User: The target is an interleukin from Percomorphaceae: MKLVVLCLFAVCCYSLANTTTANGPNEIILRRKLEEVLRQLNEVRENLQHEEKMLNTPPENIEDCCCVSALRCFRDNLKVHFNDTERKQRKLFKSLQSPLTERGLAFCESGNNTVSQSSCQGCESHPKAKVQDFFNRLESLIQRGITKLSMK

The starting design is a 64-residue minibinder: NELEERLEALLEEKHALQIEEERLKAAATPENAKEIEKVMDKIDDIIFEIDKAIVQIFEELENQ

Predicted complex (target, then binder):
């Protein structure tokens, strides 16, 4: 425990902790993961620009306690509607499965939002949208996480 | 300490695969292109396992 924790902190502290941010080492690690996911997402988007599929697409104004559920919905639609023959698609899907990505979007504070967790809209009840809108909404979700991990 | 040992082993394996990826790229053949993709997929699988270990470490620190 102590050595690996020190290695994780040393990577974060020695390389990036020269800034006077309020972010802890965990938030830096989570933000870096989400930034990598965003890069992968944009590479896949460029390859799929003329697809005519309609996909269940969580709205941009999803509650904090439902953002992980929304991520899972984006991930499920990506898997169902785009096969895994392209390397970039496999990489993006794997990154969306990562527990680090899910933790980076876990904004729910248990105290005030208990009712909201039980009321998250199911994936198939989200409106269908074109591929361009699907990727725009997924990008917005990831950026929302990056923004939250960068504040304070 | 189990998580620390696992993370170290995963990082070593990732590094070894990255070296193999570079060697295959130097040869630049069509057969190597497929093998490069397999190595890159293995690296992605290891990154996923590293991510799992990191989250487990976060959970351990939160319980202390």
């Amino acid at each position: 425990m102590k050595l690996v924790v020190l290695c994780l902190f040393a990577v974060c502290c020695y390389s990036l902790a020269n800034t006077t941010t309020a972010n802890g080492p965990n938030e830096i690690i989570l933000r870096r993961k989400l930034e990598e996911v965003l890069r992968q997402l944009n590479e896949v988007r460029e390859n799929l620009q003329h697809e005519e599929k309609m996909l269940n697409t969580p709205p941009e104004n999803i509650e904090d306690c439902c953002c992980v559920s929304a991520l899972r919905c984006f991930r499920d639609n990506l898997k169902v509607h785009f096969n895994d023959t392209e390397r970039k698609q496999r990489k993006l899907f794997k990154s969306l499965q990562s527990p680090l990505t899910e933790r980076g979007l876990a904004f729910c504070e248990s105290g005030n939002n208990t009712v909201s967790q039980s009321s998250c809209q199911g994936c198939e009840s989200h409106p269908k949208a074109k591929v361009q809108d699907f990727f725009n909404r997924l990008e917005s979700l990831i950026q929302r996480g990056i923004t939250k991990l960068s504040m304070k | 300490n189990e998580l620390e040992e696992r993370l170290e082993a995963l990082l070593e394996e990732k590094h070894a695969l990255q070296i193999e990826e570079e060697r295959l790229k130097a040869a630049a053949t069509p057969e190597n292109a497929k093998e490069i993709e397999k190595v890159m997929d293995k690296i992605d699988d290891i990154i996923f396992e590293i991510d799992k270990a990191i989250v487990q470490i976060f959970e351990e620190l939160e319980n202390q």

Where do they meet?

Expert: Mainly along the binder's second helix. Its acidic side chains face target K33, R87, R90, K94 and R103, while binder F48, V55 and F58 cover a patch including target I29, L30, P99 and L100. Every structure and binding outcome here comes from computation, not from experiment.

User: The first round is M40→F + D51→F + V55→Y. Binder M40 rests on target R87, D51 pairs with target K33 and hydrogen-bonds to S98, and V55 sits against target P99, L100 and R103. What happens?

Expert: The combination is expected to reduce affinity greatly, so the starting design remains the baseline, the best so far. No reliable bound arrangement emerges. Crowding by the rings or loss of the acid at 51 could be responsible, but the substitutions cannot be separated.

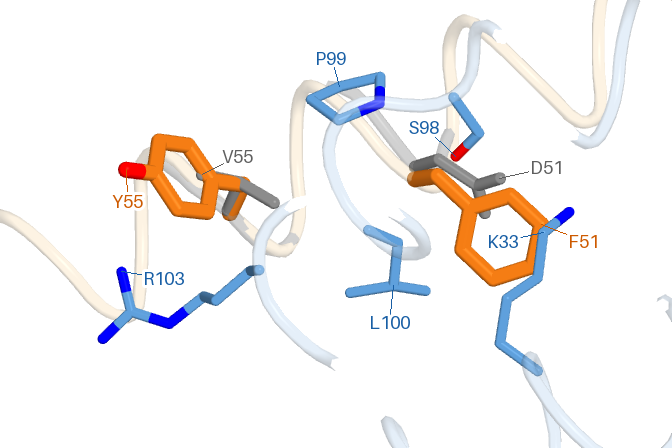
D51→F and V55→Y, overlaid on the earlier pose near target K33, S98, P99, L100 and R103, with old side chains gray, new ones orange and target residues blue. In every panel, a dashed line is a polar contact in that particular model; only those that persist from model to model count as bonds in the text.

User: What about E37→D? Binder E37 lies against target R87 and forms a salt bridge with R90.

Expert: Predicted affinity is essentially unchanged, and the baseline stays. The shorter aspartate only grazes those arginines, which suggests this bridge is dispensable by itself.

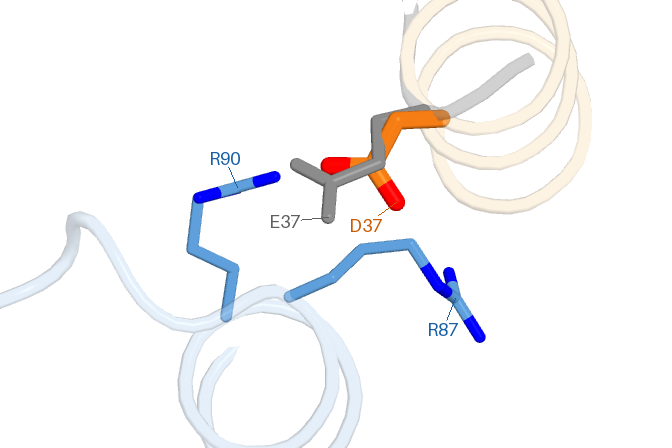
E37→D beside target R87 and R90.

User: And M40→E, replacing the methionine that rests on target R87?

Expert: It is expected to enhance affinity and joins the baseline. Binder E40 still lies against target R87, adding a salt bridge and a hydrogen bond involving the backbone. Glutamate probably suits arginine by offering both a carbon stem to lean on and an opposite charge.

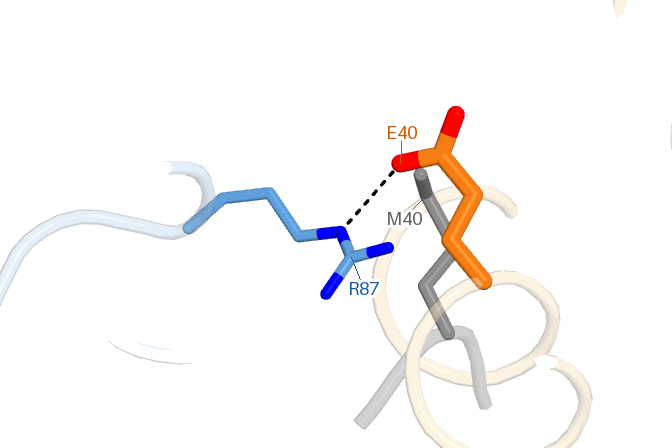
M40→E beside target R87.

User: Binder D44 also forms a salt bridge with target R87. How does D44→Y fare?

Expert: It comes out about level by the score and is not kept. The tyrosine settles against target K91 and the binder moves, losing the E40 backbone hydrogen bond and D41 salt bridge to target R87. Contact between ring and lysine may offset those losses.

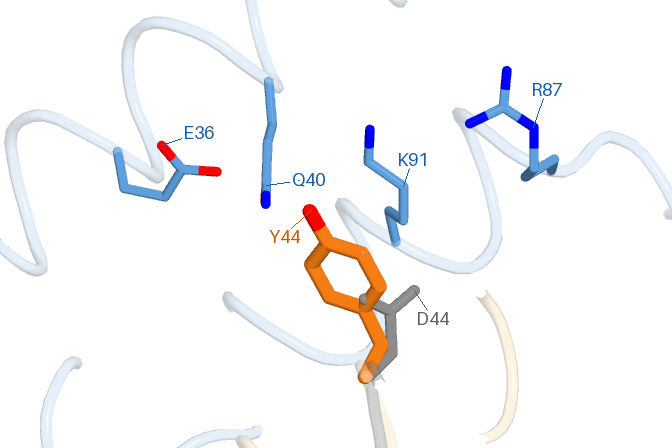
D44→Y among target E36, Q40, R87 and K91.

User: What does E62→V do, given that binder E62 pairs with target R103?

Expert: It is expected to make little difference, leaving the baseline as it is. Valine makes no lasting target contact. The bridge, near the helix end, may be worth little because water competes well for exposed charges.

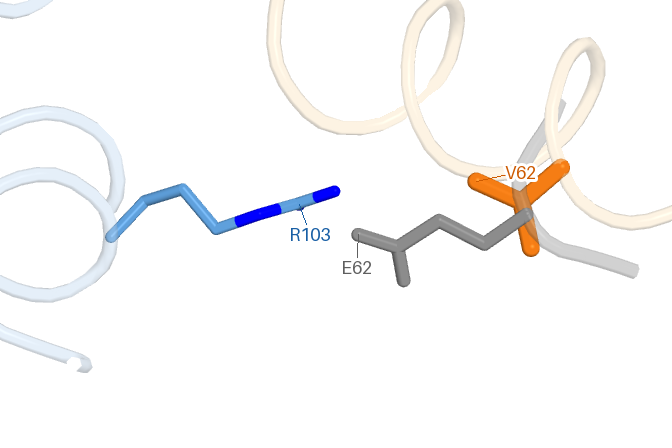
E62→V near target R103.

User: Next is E4→R + D44→N + E62→R. In the baseline, binder E4 has no stable target contact, while D44 and E62 pair with target R87 and R103, respectively.

Expert: This set is expected to hurt and is dropped. Binder R4 remains unengaged, N44 only brushes target K91 and K94, and R62 puts a positive charge near target R103. The binder shifts, losing the E40 backbone hydrogen bond and D41 bridge to target R87, plus F58's contact with target R103. Making the binder more positive against a basic surface is a plausible cause, though no single substitution can be blamed.

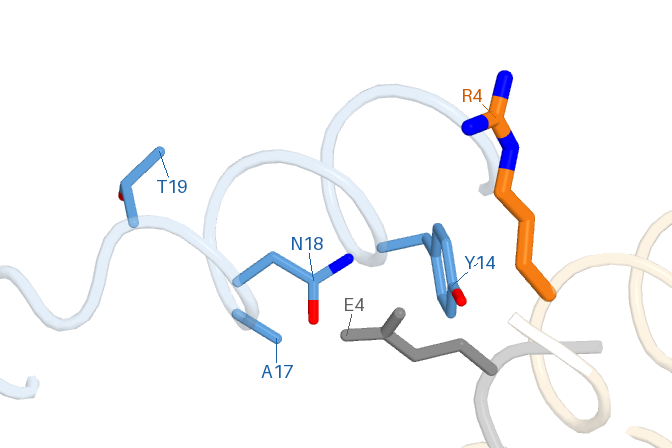
E4→R with target Y14, A17, N18 and T19.

User: How about F58→M? Binder F58 touches target N26, I29, L30 and R103.

Expert: The variant is expected to be a stronger binder and becomes the baseline. As the pose adjusts, methionine keeps those partners and also reaches target L100. A flexible hydrophobic chain may follow this surface better than a rigid ring.

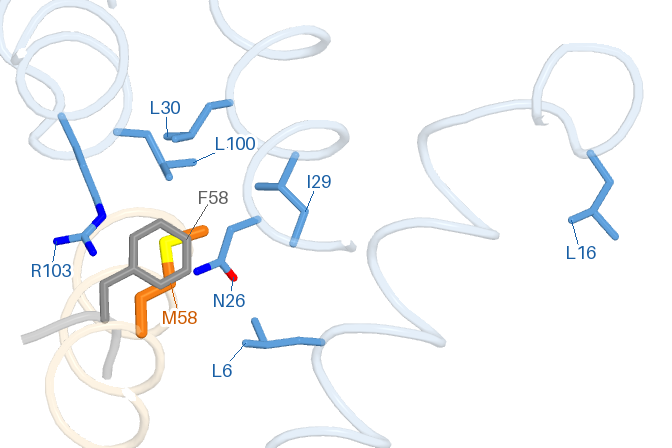
F58→M with target residues including N26, I29, L30, L100 and R103.

User: Now E40→R + D51→R + L61→M. Binder E40 pairs with target R87, D51 engages target K33, S98 and L100, and L61 leans on target K2.

Expert: That design is far inferior by the score and is discarded. It has no dependable pose from which to read contacts. Arginines facing target R87 and K33 would plausibly turn attraction into repulsion, but each substitution's share is unknown.

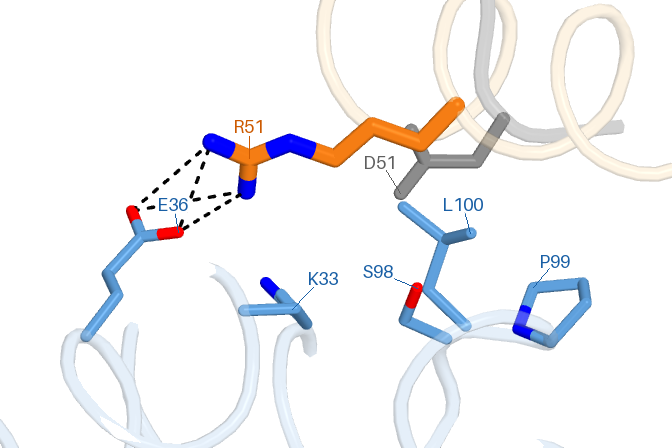
D51→R with target K33, E36, S98, P99 and L100.

User: What of D44→E, lengthening the acid that pairs with target R87?

Expert: It is expected to reduce affinity, so aspartate stays. Binder E44 lies against target K91 and pairs with it instead. The bridges from binder D41 to target R87 and binder E37 to target R90 disappear, as does M58's contact with target L30. Tyrosine also gives up R87 without an evident penalty, so the wider disturbance may matter more than that bridge alone.

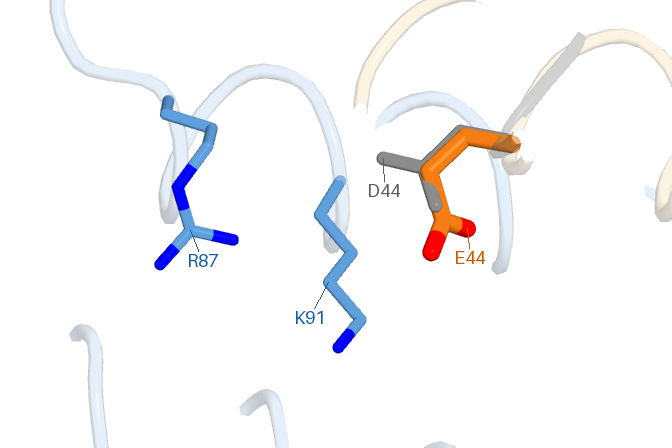
D44→E beside target R87 and K91.

User: Binder D41 forms salt bridges with target R87 and R90. What follows from D41→N?

Expert: A weaker binder is expected, and the baseline holds. Asparagine touches target R90 and hydrogen-bonds to it. The pose changes, with binder D45 replacing E37 as that arginine's salt-bridge partner. Since asparagine is about the size of aspartate, the missing charge is the likely cause.

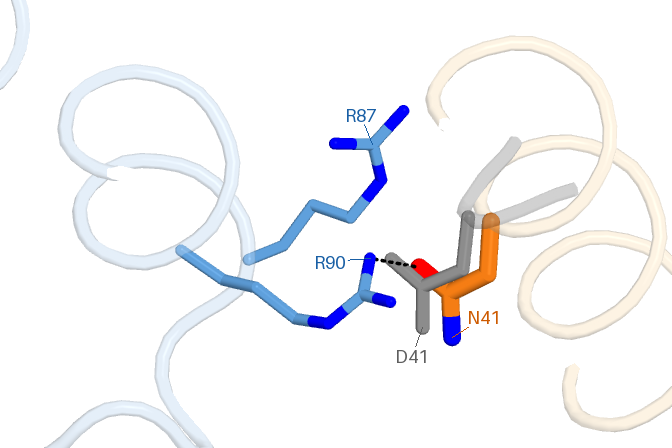
D41→N beside target R87 and R90.

User: And D41→Q, at that same aspartate between target R87 and R90?

Expert: This is expected to hurt badly and is also set aside. Glutamine makes only glancing contact with target R90. Both amides lack the charge, and the longer one apparently cannot position a substitute hydrogen bond either.

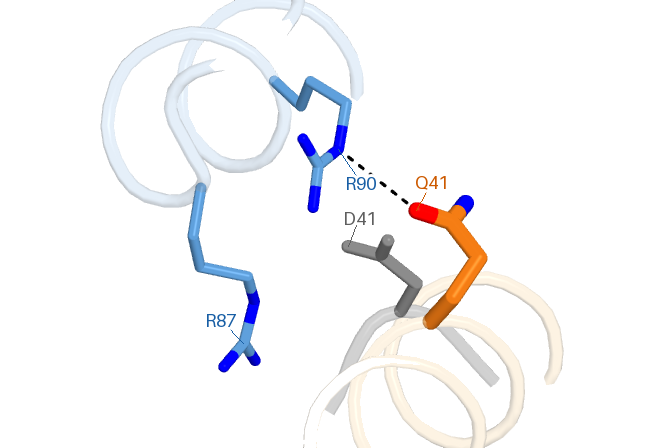
D41→Q beside target R87 and R90.

User: On the binder's first helix, L7 just brushes target V5. What does L7→W do?

Expert: It is expected to reduce affinity sharply, so leucine remains. Tryptophan finds no consistent target partner, the binder repositions, and its E37 comes to rest on target R87. These contacts do not explain so large a drop.

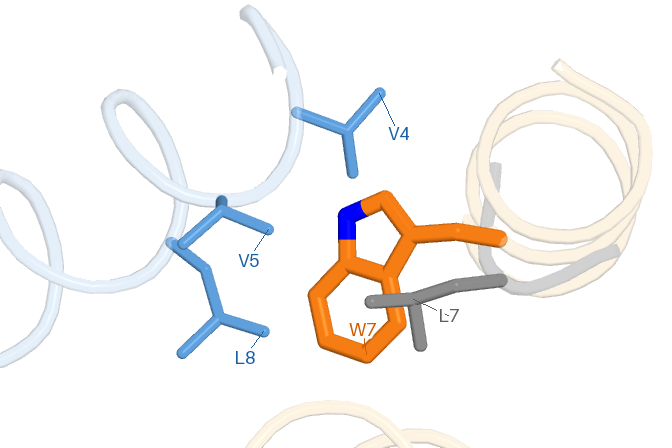
L7→W near target V4, V5 and L8.

User: Consider E37→L + D44→A + L61→F. Binder E37 and D44 pair with target R90 and R87, respectively, and binder L61 touches target K2.

Expert: The result is inferior by the score and is not carried forward. Binder L37 lies against target R87 and F61 against target F9, while binder A44 is disengaged and D41 loses its bridge to target R87. The new nonpolar contacts seem not to repay the lost charge pairs, though individual effects are unresolved.

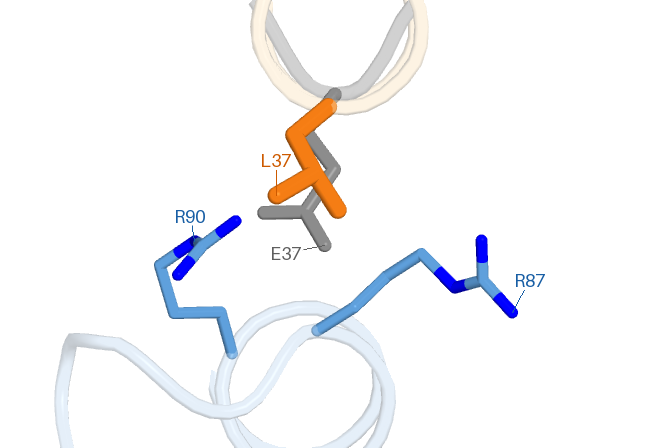
E37→L beside target R87 and R90.

User: What about E22→F + E40→M + D51→E? Binder E22 has no regular target partner, E40 has its salt bridge and backbone hydrogen bond to target R87, and D51 engages target K33, S98 and L100.

Expert: Together they are expected to help, and all enter the baseline. Binder F22 stays unengaged, and the restored M40 simply rests on target R87. Binder E51 keeps the bridge to target K33, the hydrogen bond to S98 and the contact with L100; it now also lies along K33, though near the like-charged target E36.

The pose shifts, bringing binder L11 against target I29 and binder K14 into a salt bridge with target E36, albeit close to the positive target K33. The longer acid and the first helix's involvement may account for the gain, but no substitution is isolated.

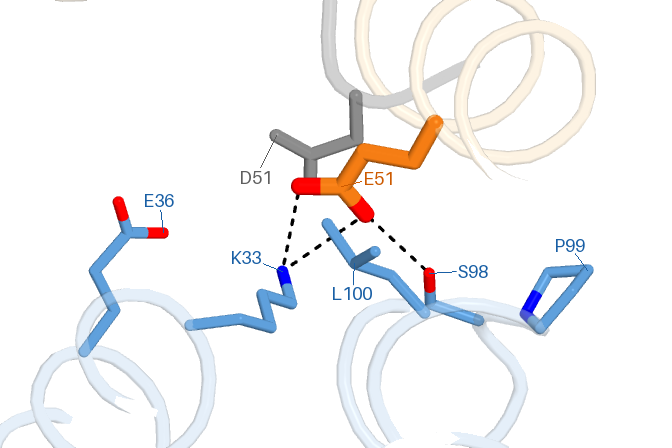
D51→E among target K33, E36, S98, P99 and L100.

User: Then E51→N, changing that partner of target K33, S98 and L100?

Expert: It is expected to give a weaker binder, so glutamate is retained. Asparagine touches only target L100. The binder moves, and its L11 and K14 lose their target contacts. An acid reaching target K33 probably helps hold this orientation.

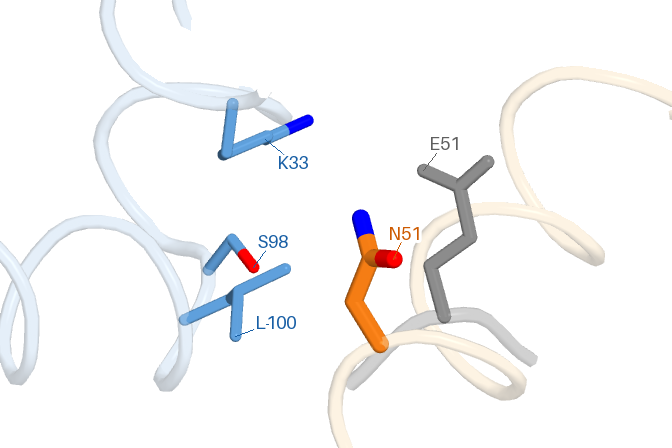
E51→N near target K33, S98 and L100, with the old binder overlaid on the new pose.

User: Binder I54 only skims target I29 and L100. How does I54→V turn out?

Expert: The substitution is expected to hurt, and isoleucine stays. Valine meets target F9 in an altered pose, and binder L11 and K14 again lose their contacts. Isoleucine's extra bulk may support the arrangement despite little direct contact.

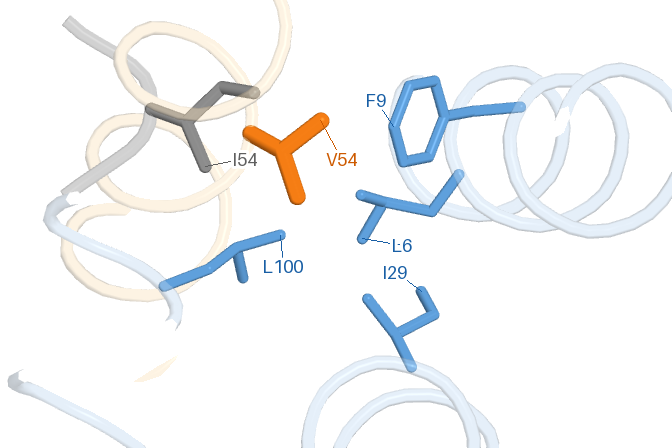
I54→V among target L6, F9, I29 and L100.

User: Which design is best overall?

Expert: The one from round 14, expected to be a much stronger binder than the start: NELEERLEALLEEKHALQIEEFRLKAAATPENAKEIEKVMDKIDDIIFEIEKAIVQIMEELENQ

Its net substitutions are E22→F + D51→E + F58→M, with position 40 back to methionine, and its interface is predicted with confidence.

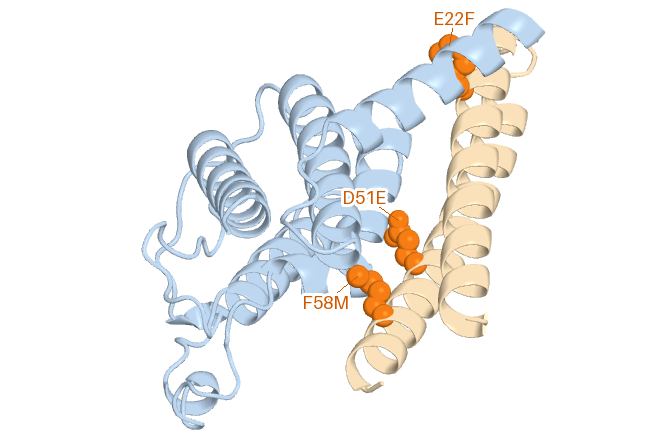
The final complex, with the target pale blue, the binder pale orange and side chains that differ from the start as orange spheres.

User: So what does this target want from a binder?

Expert: The predictions favor an acidic helix face beside a hydrophobic patch. The clearest preferences are aspartate at binder 41, between target R87 and R90, and an acid at binder 51, glutamate in the best design, reaching target K33 and S98. They also favor methionine at binder 58, against target I29, L30 and L100, and isoleucine over valine at binder 54.

Binder 44 accepts aspartate or tyrosine better than glutamate. At binder 40, glutamate beats methionine as a single change, although the best design lacks it. The bridges from binder 37 and 62 appear individually dispensable. Binder D45, F48 and V55 line the target's stretch from K94 to R103, but none is varied alone.

The predictions disfavor neutral amides at binder 41 or 51 and tryptophan at binder 7. From combined substitutions only, they also argue against arginines facing the target's basic residues, several added aromatic rings on the contact face, and trading that face's acids for nonpolar side chains.